Client: The target is ribonuclease P protein component 4 from a Candidatus Aenigmatarchaeota archaeon: MKAARSRSRRPQAWTNIAKERIGILVSLAEKEAKRHPERTKRYVDLARRIGMRYNVRLDKGTRIRICKECSSFLIPGYNCTVRTRSDKQSLVVTCNKCGSVKRYPYSKEKKA

The starting binder is: QEEEKESASLQAALSEIFDKLLTALEKVFERIDKRGPDEDEEEDFLRKTDAFKRALSFVDAAEKLQ

Computed backbone of the complex, before any changes:
Amino acid sequence: MKAARSRSRRPQAWTNIAKERIGILVSLAEKEAKRHPERTKRYVDLARRIGMRYNVRLDKGTRIRICKECSSFLIPGYNCTVRTRSDKQSLVVTCNKCGSVKRYPYSKEKKA
Amino acid sequence: QEEEKESASLQAALSEIFDKLLTALEKVFERIDKRGPDEDEEEDFLRKTDAFKRALSFVDAAEKLQ
Repeated sequence: MKAARSRSRRPQAWTNIAKERIGILVSLAEKEAKRHPERTKRYVDLARRIGMRYNVRLDKGTRIRICKECSSFLIPGYNCTVRTRSDKQSLVVTCNKCGSVKRYPYSKEKKA
Repeated sequence: QEEEKESASLQAALSEIFDKLLTALEKVFERIDKRGPDEDEEEDFLRKTDAFKRALSFVDAAEKLQ
């Protein structure tokens, strides 16, 4: 039998702790994003790595506030530009630091 | 005057603590990620990240004192 993926057998307690720690890291990133942008990037990087290790997906609201390209915490009007394209019903987020552009479909209501 | 100086000193101390904590956790996590699960190191890492919870509380309290 070849080596099993040992990381697939995580205690539930580790997953719960990871979720809490990711939330704290994101909160720290948000609070310090203007004053300490370099440390904010490190918080976001660590949160993403913890999520990958423990299979904890960031929620959508958190994911759209993080630049996947440079790991900056995005604050509209400060380090990113957010525009709505009502003709496309999409949110367009541009990271001013790295120039990455992401589009997110928004629907204030799902299909019924 | 003295209040402004105290506030700046507190912010600098908190910043240093956050940098040291973050550096230590990054090193520990990198080791754990490369080696795979080690029950003792996984528990130690998760325990160390508990310090971020206290750090966030201190930031909130420090901001209210300014």

Consultant: Every structure and binding effect here is computed, not measured.

Client: What does p.Thr23Gly + p.Phe29Ile + p.Phe52Tyr do to the binder?

Consultant: It comes out behind in the prediction, with no reliable pose. In the baseline, Thr23 hydrogen-bonds to target Arg42, Phe29 lies against target Leu46, Arg49, Ile50 and Arg53, and Phe52 meets target Leu28 and Tyr43. Glycine cannot keep that side-chain bond and favors helices poorly, but any of the three could be responsible.

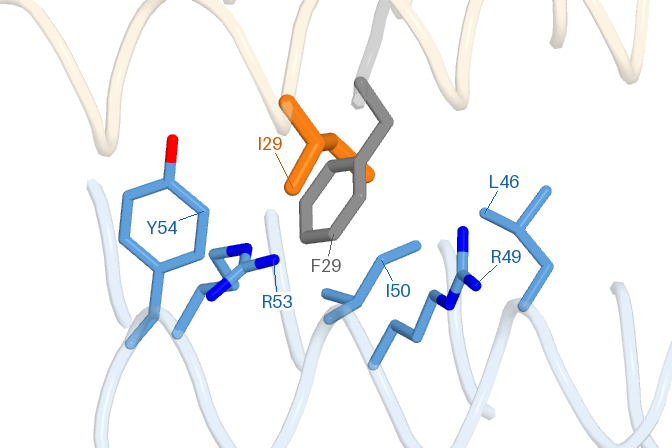
The p.Phe29Ile site, with the old side chain gray, the new one orange, and target residues including Leu46, Ile50 and Arg53 blue. The close-ups each come from a single predicted structure, whose polar contacts are dashed; only those that persist from model to model count as bonds in the text.

Client: And p.Leu25Tyr + p.Phe29Glu?

Consultant: Predicted affinity falls, and the model finds no convincing placement. Both original side chains cover target Leu46, so a bulkier ring and a charge may suit that greasy patch poorly.

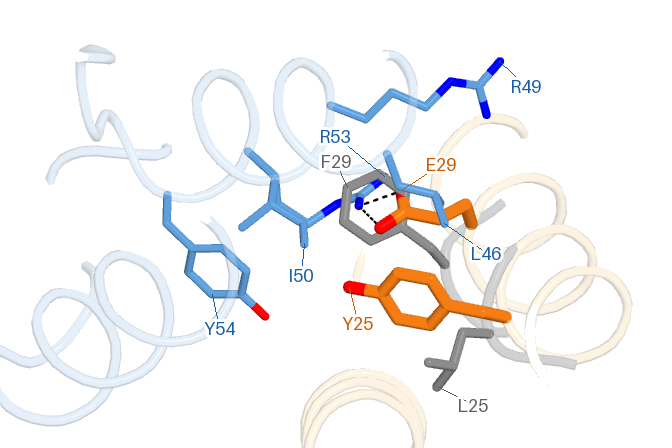
Mutations p.Leu25Tyr and p.Phe29Glu near target Leu46, Arg49, Ile50 and Arg53.

Client: What about p.Glu26His + p.Leu56His?

Consultant: The pair is predicted to be harmful. Glu26 forms a salt bridge with target Arg42, while Leu56 rests on target Ile24, Leu28 and Lys31. Histidine offers neither the negative charge nor the aliphatic surface, a plausible cost, though the mutant's pose is too uncertain to read.

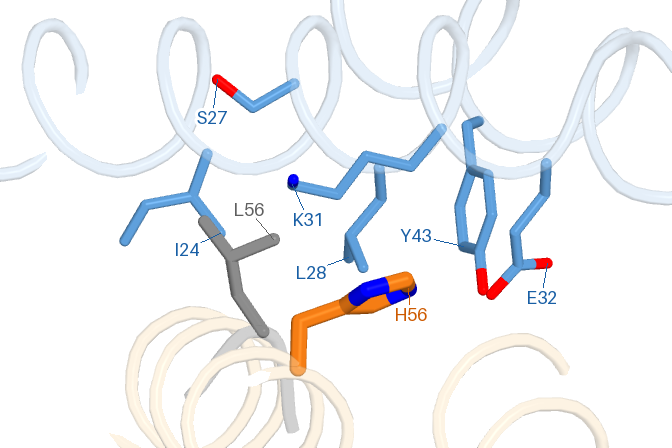
Mutation p.Leu56His laid onto the earlier pose, near target Ile24, Leu28 and Lys31.

Client: How does p.Gly36Tyr + p.Glu39Asp fare?

Consultant: It is predicted to be harmless but no real gain, so the baseline stays. Loop residue Gly36 only grazes target Arg53, and tyrosine reaches target Ser8. Position 39 merely brushes the target with either acid. Both sites seem peripheral.

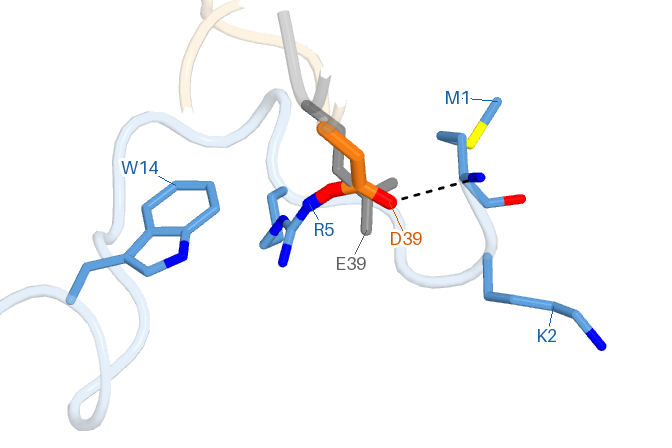
Mutation p.Glu39Asp with target Lys2, Arg5 and Trp14.

Client: What happens with p.Asp19Leu + p.Asp33Ile?

Consultant: This is predicted to destabilize the complex, leaving no trustworthy pose. Asp19 sits against target Arg39, and Asp33 lightly touches target Arg49. Removing acids beside arginines probably weakens the charge match.

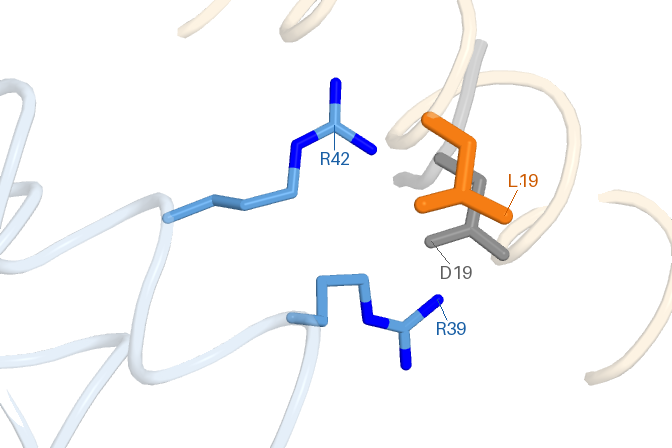
Mutation p.Asp19Leu beside target Arg39 and Arg42.

Client: And p.Gln11Trp + p.Leu22Glu?

Consultant: The mutant comes out behind in the prediction and cannot be placed with confidence. Gln11 hydrogen-bonds to target Arg35, and Leu22 nestles among target Arg39, Arg42 and Tyr43. Arginine has a long hydrocarbon stem, so leucine may suit this spot despite the surrounding charge.

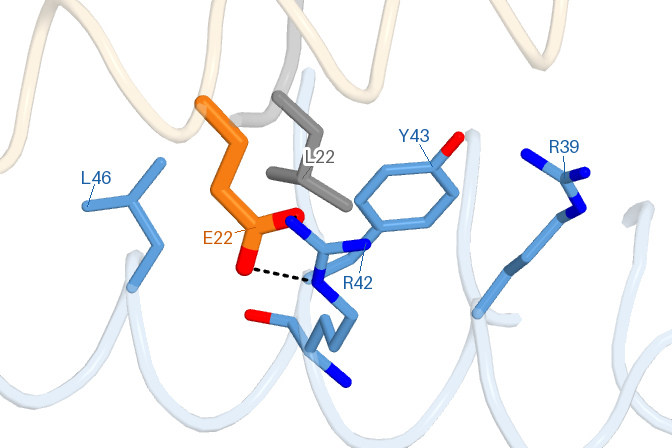
Mutation p.Leu22Glu among target Arg39, Arg42 and Tyr43.

Client: What of p.Ser15Ala + p.Leu22Arg + p.Leu25Met?

Consultant: Predicted affinity drops, again without a dependable pose. Alanine lacks the hydroxyl that Ser15 offers target Arg39, Arg22 would bring positive charge among the target's arginines, and methionine alters the side chain covering target Leu46. Their shares cannot be separated.

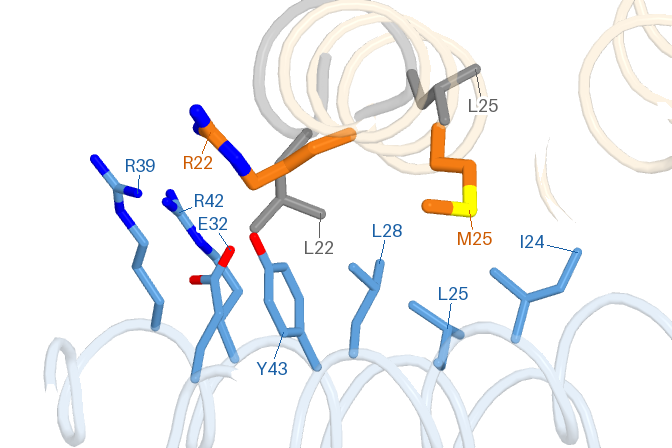
Mutations p.Leu22Arg and p.Leu25Met with target Arg39, Arg42 and Tyr43.

Client: How about p.Phe18Met + p.Phe52Leu?

Consultant: This is predicted to be helpful and becomes the baseline. Phe18 hardly reaches the target, whereas flexible Met18 settles against target Leu28, Arg39 and Tyr43. Position 52 moves from target Leu28 and Tyr43 to Ile24 and Leu25, and binder Val59 gains contact with target Lys31 and Glu32. Together, the slimmer side chains may let the helices seat better.

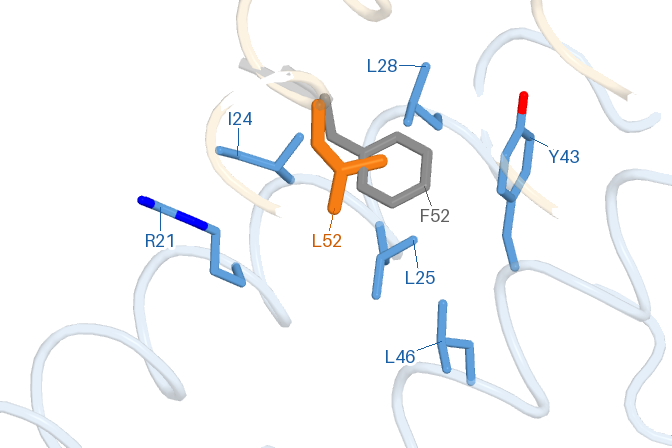
Mutation p.Phe52Leu near target Ile24, Leu25, Leu28 and Tyr43.

Client: What does p.Leu52Ile + p.Gln66Glu give?

Consultant: It comes out behind the new baseline in the prediction. Ile52 still meets target Ile24 and Leu25, and Glu66 swaps a hydrogen bond to target Arg35 for a salt bridge. Those contacts hardly explain the result, although binder Leu56 loses target Ser27 and binder Asp60 loses its packing against target Lys31.

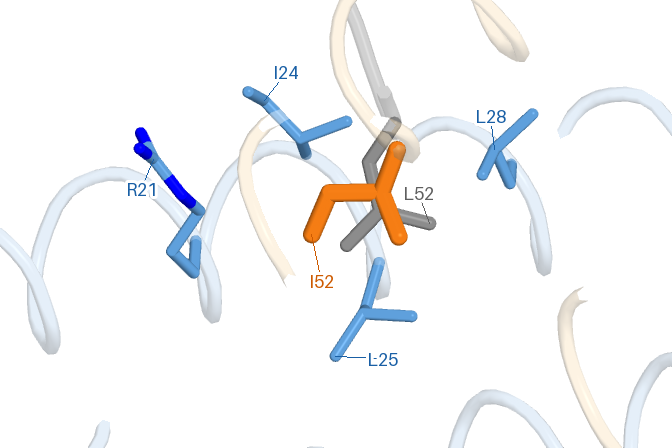
Mutation p.Leu52Ile beside target Ile24 and Leu25.

Client: And p.Leu22Glu + p.Pro37Tyr?

Consultant: The combination is predicted to destabilize the complex. Glu22 gains a salt bridge to target Arg42 and a hydrogen bond to target Tyr43, while Tyr37 reaches target Arg10. But target Arg39 loses its packing with position 22, a hydrogen bond from binder Ser15 and a salt bridge from binder Asp19. The new bonds apparently fail to repay that.

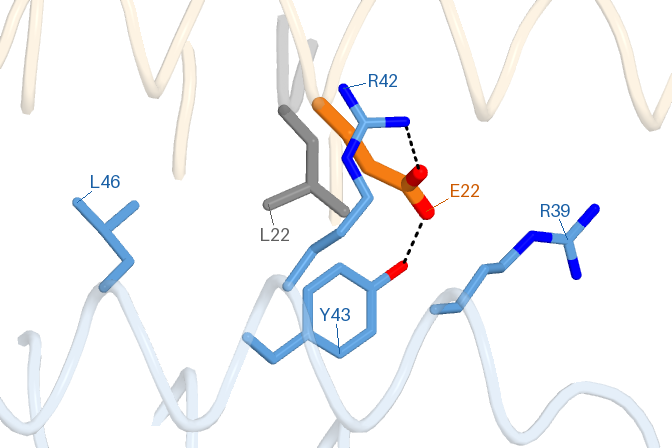
Mutation p.Leu22Glu with target Arg39, Arg42, Tyr43 and Leu46.

Client: What about p.Phe29Asn + p.Glu43Trp?

Consultant: Predicted affinity is about unchanged, and the baseline stands. Asn29 keeps target Leu46 and hydrogen-bonds to target Arg53, giving up the ring's wider coverage. Trp43 leans on target Trp14, which glutamate only skimmed. Gains and losses may cancel.

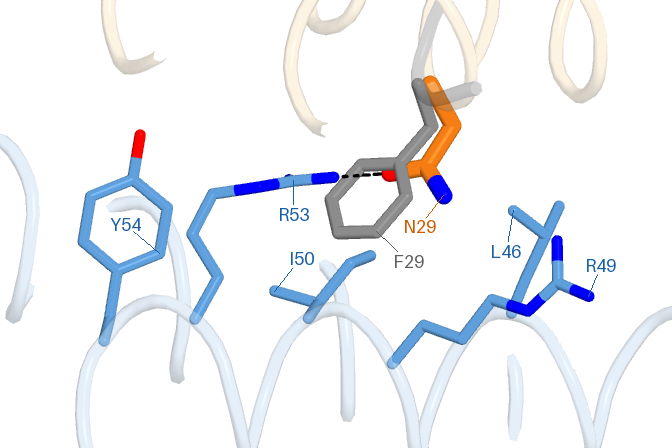
Mutation p.Phe29Asn near target Leu46, Ile50 and Arg53.

Client: And p.Glu26Ala + p.Ile32Val + p.Leu52Ala?

Consultant: Predicted affinity falls sharply, and no credible pose emerges. All three side chains shrink, removing the acid that pairs with target Arg42 and the bulk against target Ile24 and Leu25. Ile32 has only a glancing contact with target Arg53, so the alanines are likelier causes.

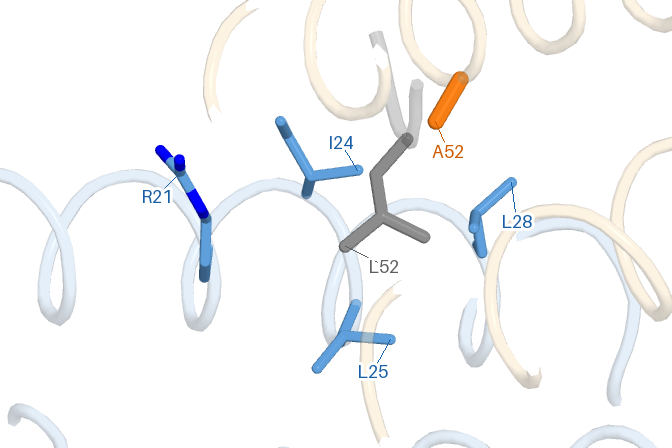
Mutation p.Leu52Ala near target Ile24, Leu25 and Leu28.

Client: How does p.Glu42Gln + p.Asp50Glu + p.Ala55Phe do?

Consultant: It comes out level in the prediction and is not kept. Gln42 gives up salt bridges to target Arg10 and Arg53, but stays on target Trp14 and hydrogen-bonds to target Tyr54. Glu50 loses the bridge to target Arg21, and Phe55 finds no lasting partner. Those bridges look dispensable, or fresh packing elsewhere compensates.

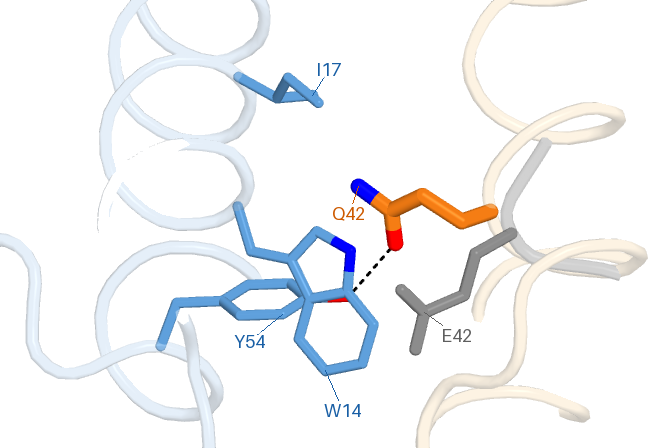
Mutation p.Glu42Gln with target Trp14, Ile17 and Tyr54, the old binder laid onto the new pose.

Client: What happens with p.Phe29Tyr + p.Asp60Gln?

Consultant: The pair is predicted to stabilize the complex and is carried forward. Tyr29 stays against target Arg49 and Arg53 and adds a hydrogen bond to the Arg49 backbone, though it leaves target Leu46 and Ile50. Gln60 surrenders the salt bridge to target Lys31. The new hydroxyl is a plausible source of the gain, but is never tested alone.

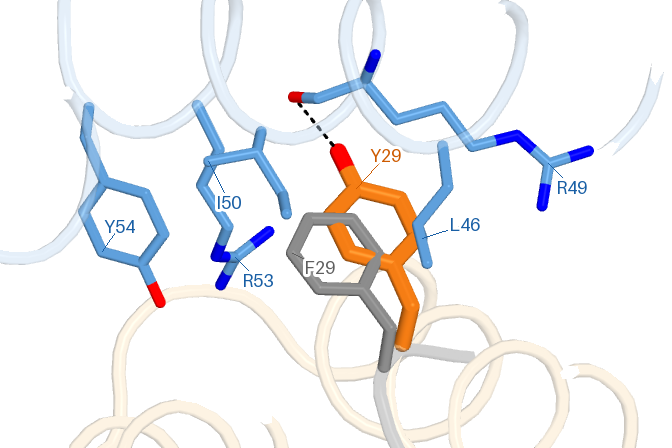
Mutation p.Phe29Tyr with target Leu46, Arg49, Ile50 and Arg53.

Client: And p.Asp33Glu + p.Glu63Asp?

Consultant: It comes out far behind in the prediction. The salt bridge at position 33 switches from target Arg53 to Arg49, while position 63 keeps target Lys31. Binder Glu42, Glu43 and Phe45 lose packing on target Arg53, Trp14 and Tyr54, respectively. Acid length may affect seating, though the contacts only partly explain so large a drop.

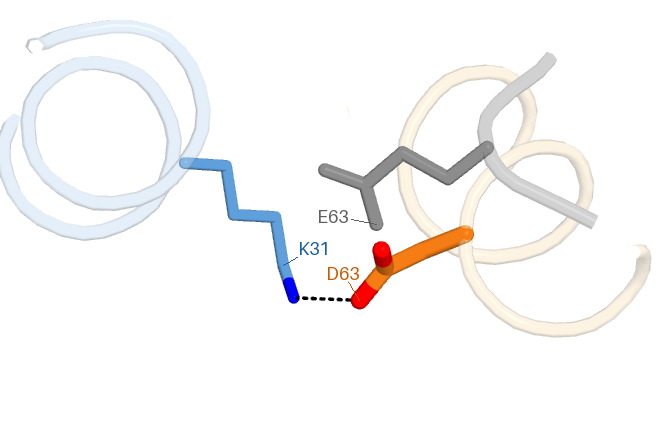
Mutation p.Glu63Asp beside target Lys31.

Client: What about p.Ser15Asn + p.Glu42Val + p.Leu46Ile?

Consultant: Predicted affinity rises, making this the baseline. Asn15 keeps the hydrogen bonds to target Arg39 and adds target His36. Val42 trades polar bonds with target Arg53 and Tyr54 for nonpolar contact across target Trp14 and Ile17, and Ile46 lies on target Ile17 and Arg21. The pose shifts too, bringing binder Tyr29 onto target Leu46, Ile50 and Tyr54 without its backbone bond, so no single mutation earns the credit.

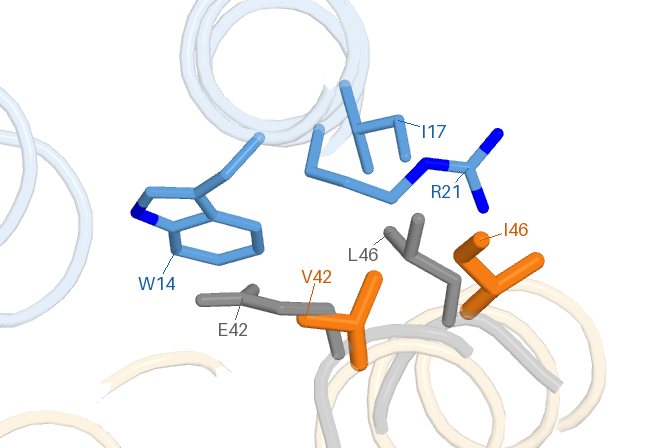
Mutations p.Glu42Val and p.Leu46Ile with target Trp14, Ile17 and Arg21, the old binder laid onto the new pose.

Client: And p.Asn15Glu + p.Leu22Tyr?

Consultant: This is predicted to be very harmful. Glu15 keeps target His36 and pairs with target Arg35, while Tyr22 hydrogen-bonds to the target's Arg42 backbone. Yet both let go of target Arg39, and binder Asp19 and Thr23 lose their bonds to target Arg42. Disrupting that network probably outweighs the additions.

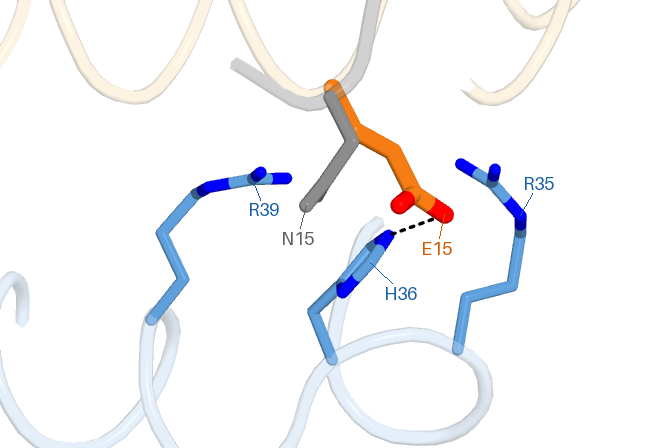
Mutation p.Asn15Glu with target Arg35, His36 and Arg39.

Client: Which design is best overall?

Consultant: The one carrying p.Ser15Asn + p.Phe18Met + p.Phe29Tyr + p.Glu42Val + p.Leu46Ile + p.Phe52Leu + p.Asp60Gln. It comes out far ahead of the start in the prediction, with a confidently modelled interface: QEEEKESASLQAALNEIMDKLLTALEKVYERIDKRGPDEDEVEDFIRKTDALKRALSFVQAAEKLQ

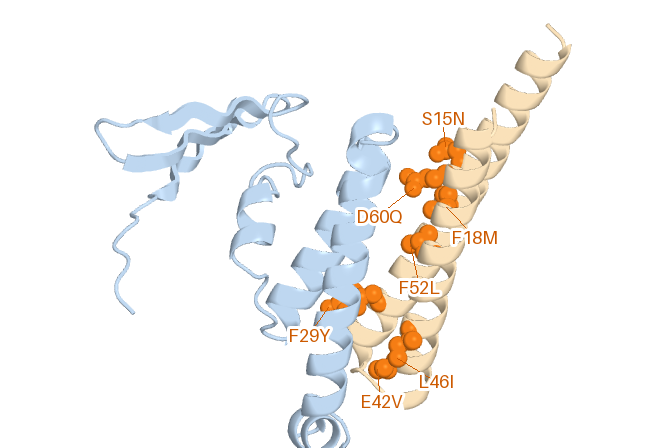
The final complex, with the target pale blue, the binder pale orange and the changed side chains as orange spheres.

Client: So what does this target want from a binder?

Consultant: The predictions favor a nonpolar core edged with acids and hydrogen-bonding groups. On the binder's first helix, Met18, Leu22, Leu25 and Tyr29 cover the target from Arg39 to Tyr54. On the second, Val42, Phe45 and Ile46 cover target Trp14, Ile17 and Arg21, while Leu52 and Leu56 meet target Leu28. Around them, binder Asn15, Asp19, Thr23 and Glu26 hold target Arg39 and Arg42, and binder Asp33 pairs with target Arg49 and Arg53.

They disfavor charge or a bulky ring at binder position 22, alanine at 52, and removing the acids at 19 and 26, although each of these appears only alongside other mutations. Even swaps between similar acids need care, and a new salt bridge is a poor bargain in these predictions when the hold on target Arg39 goes with it.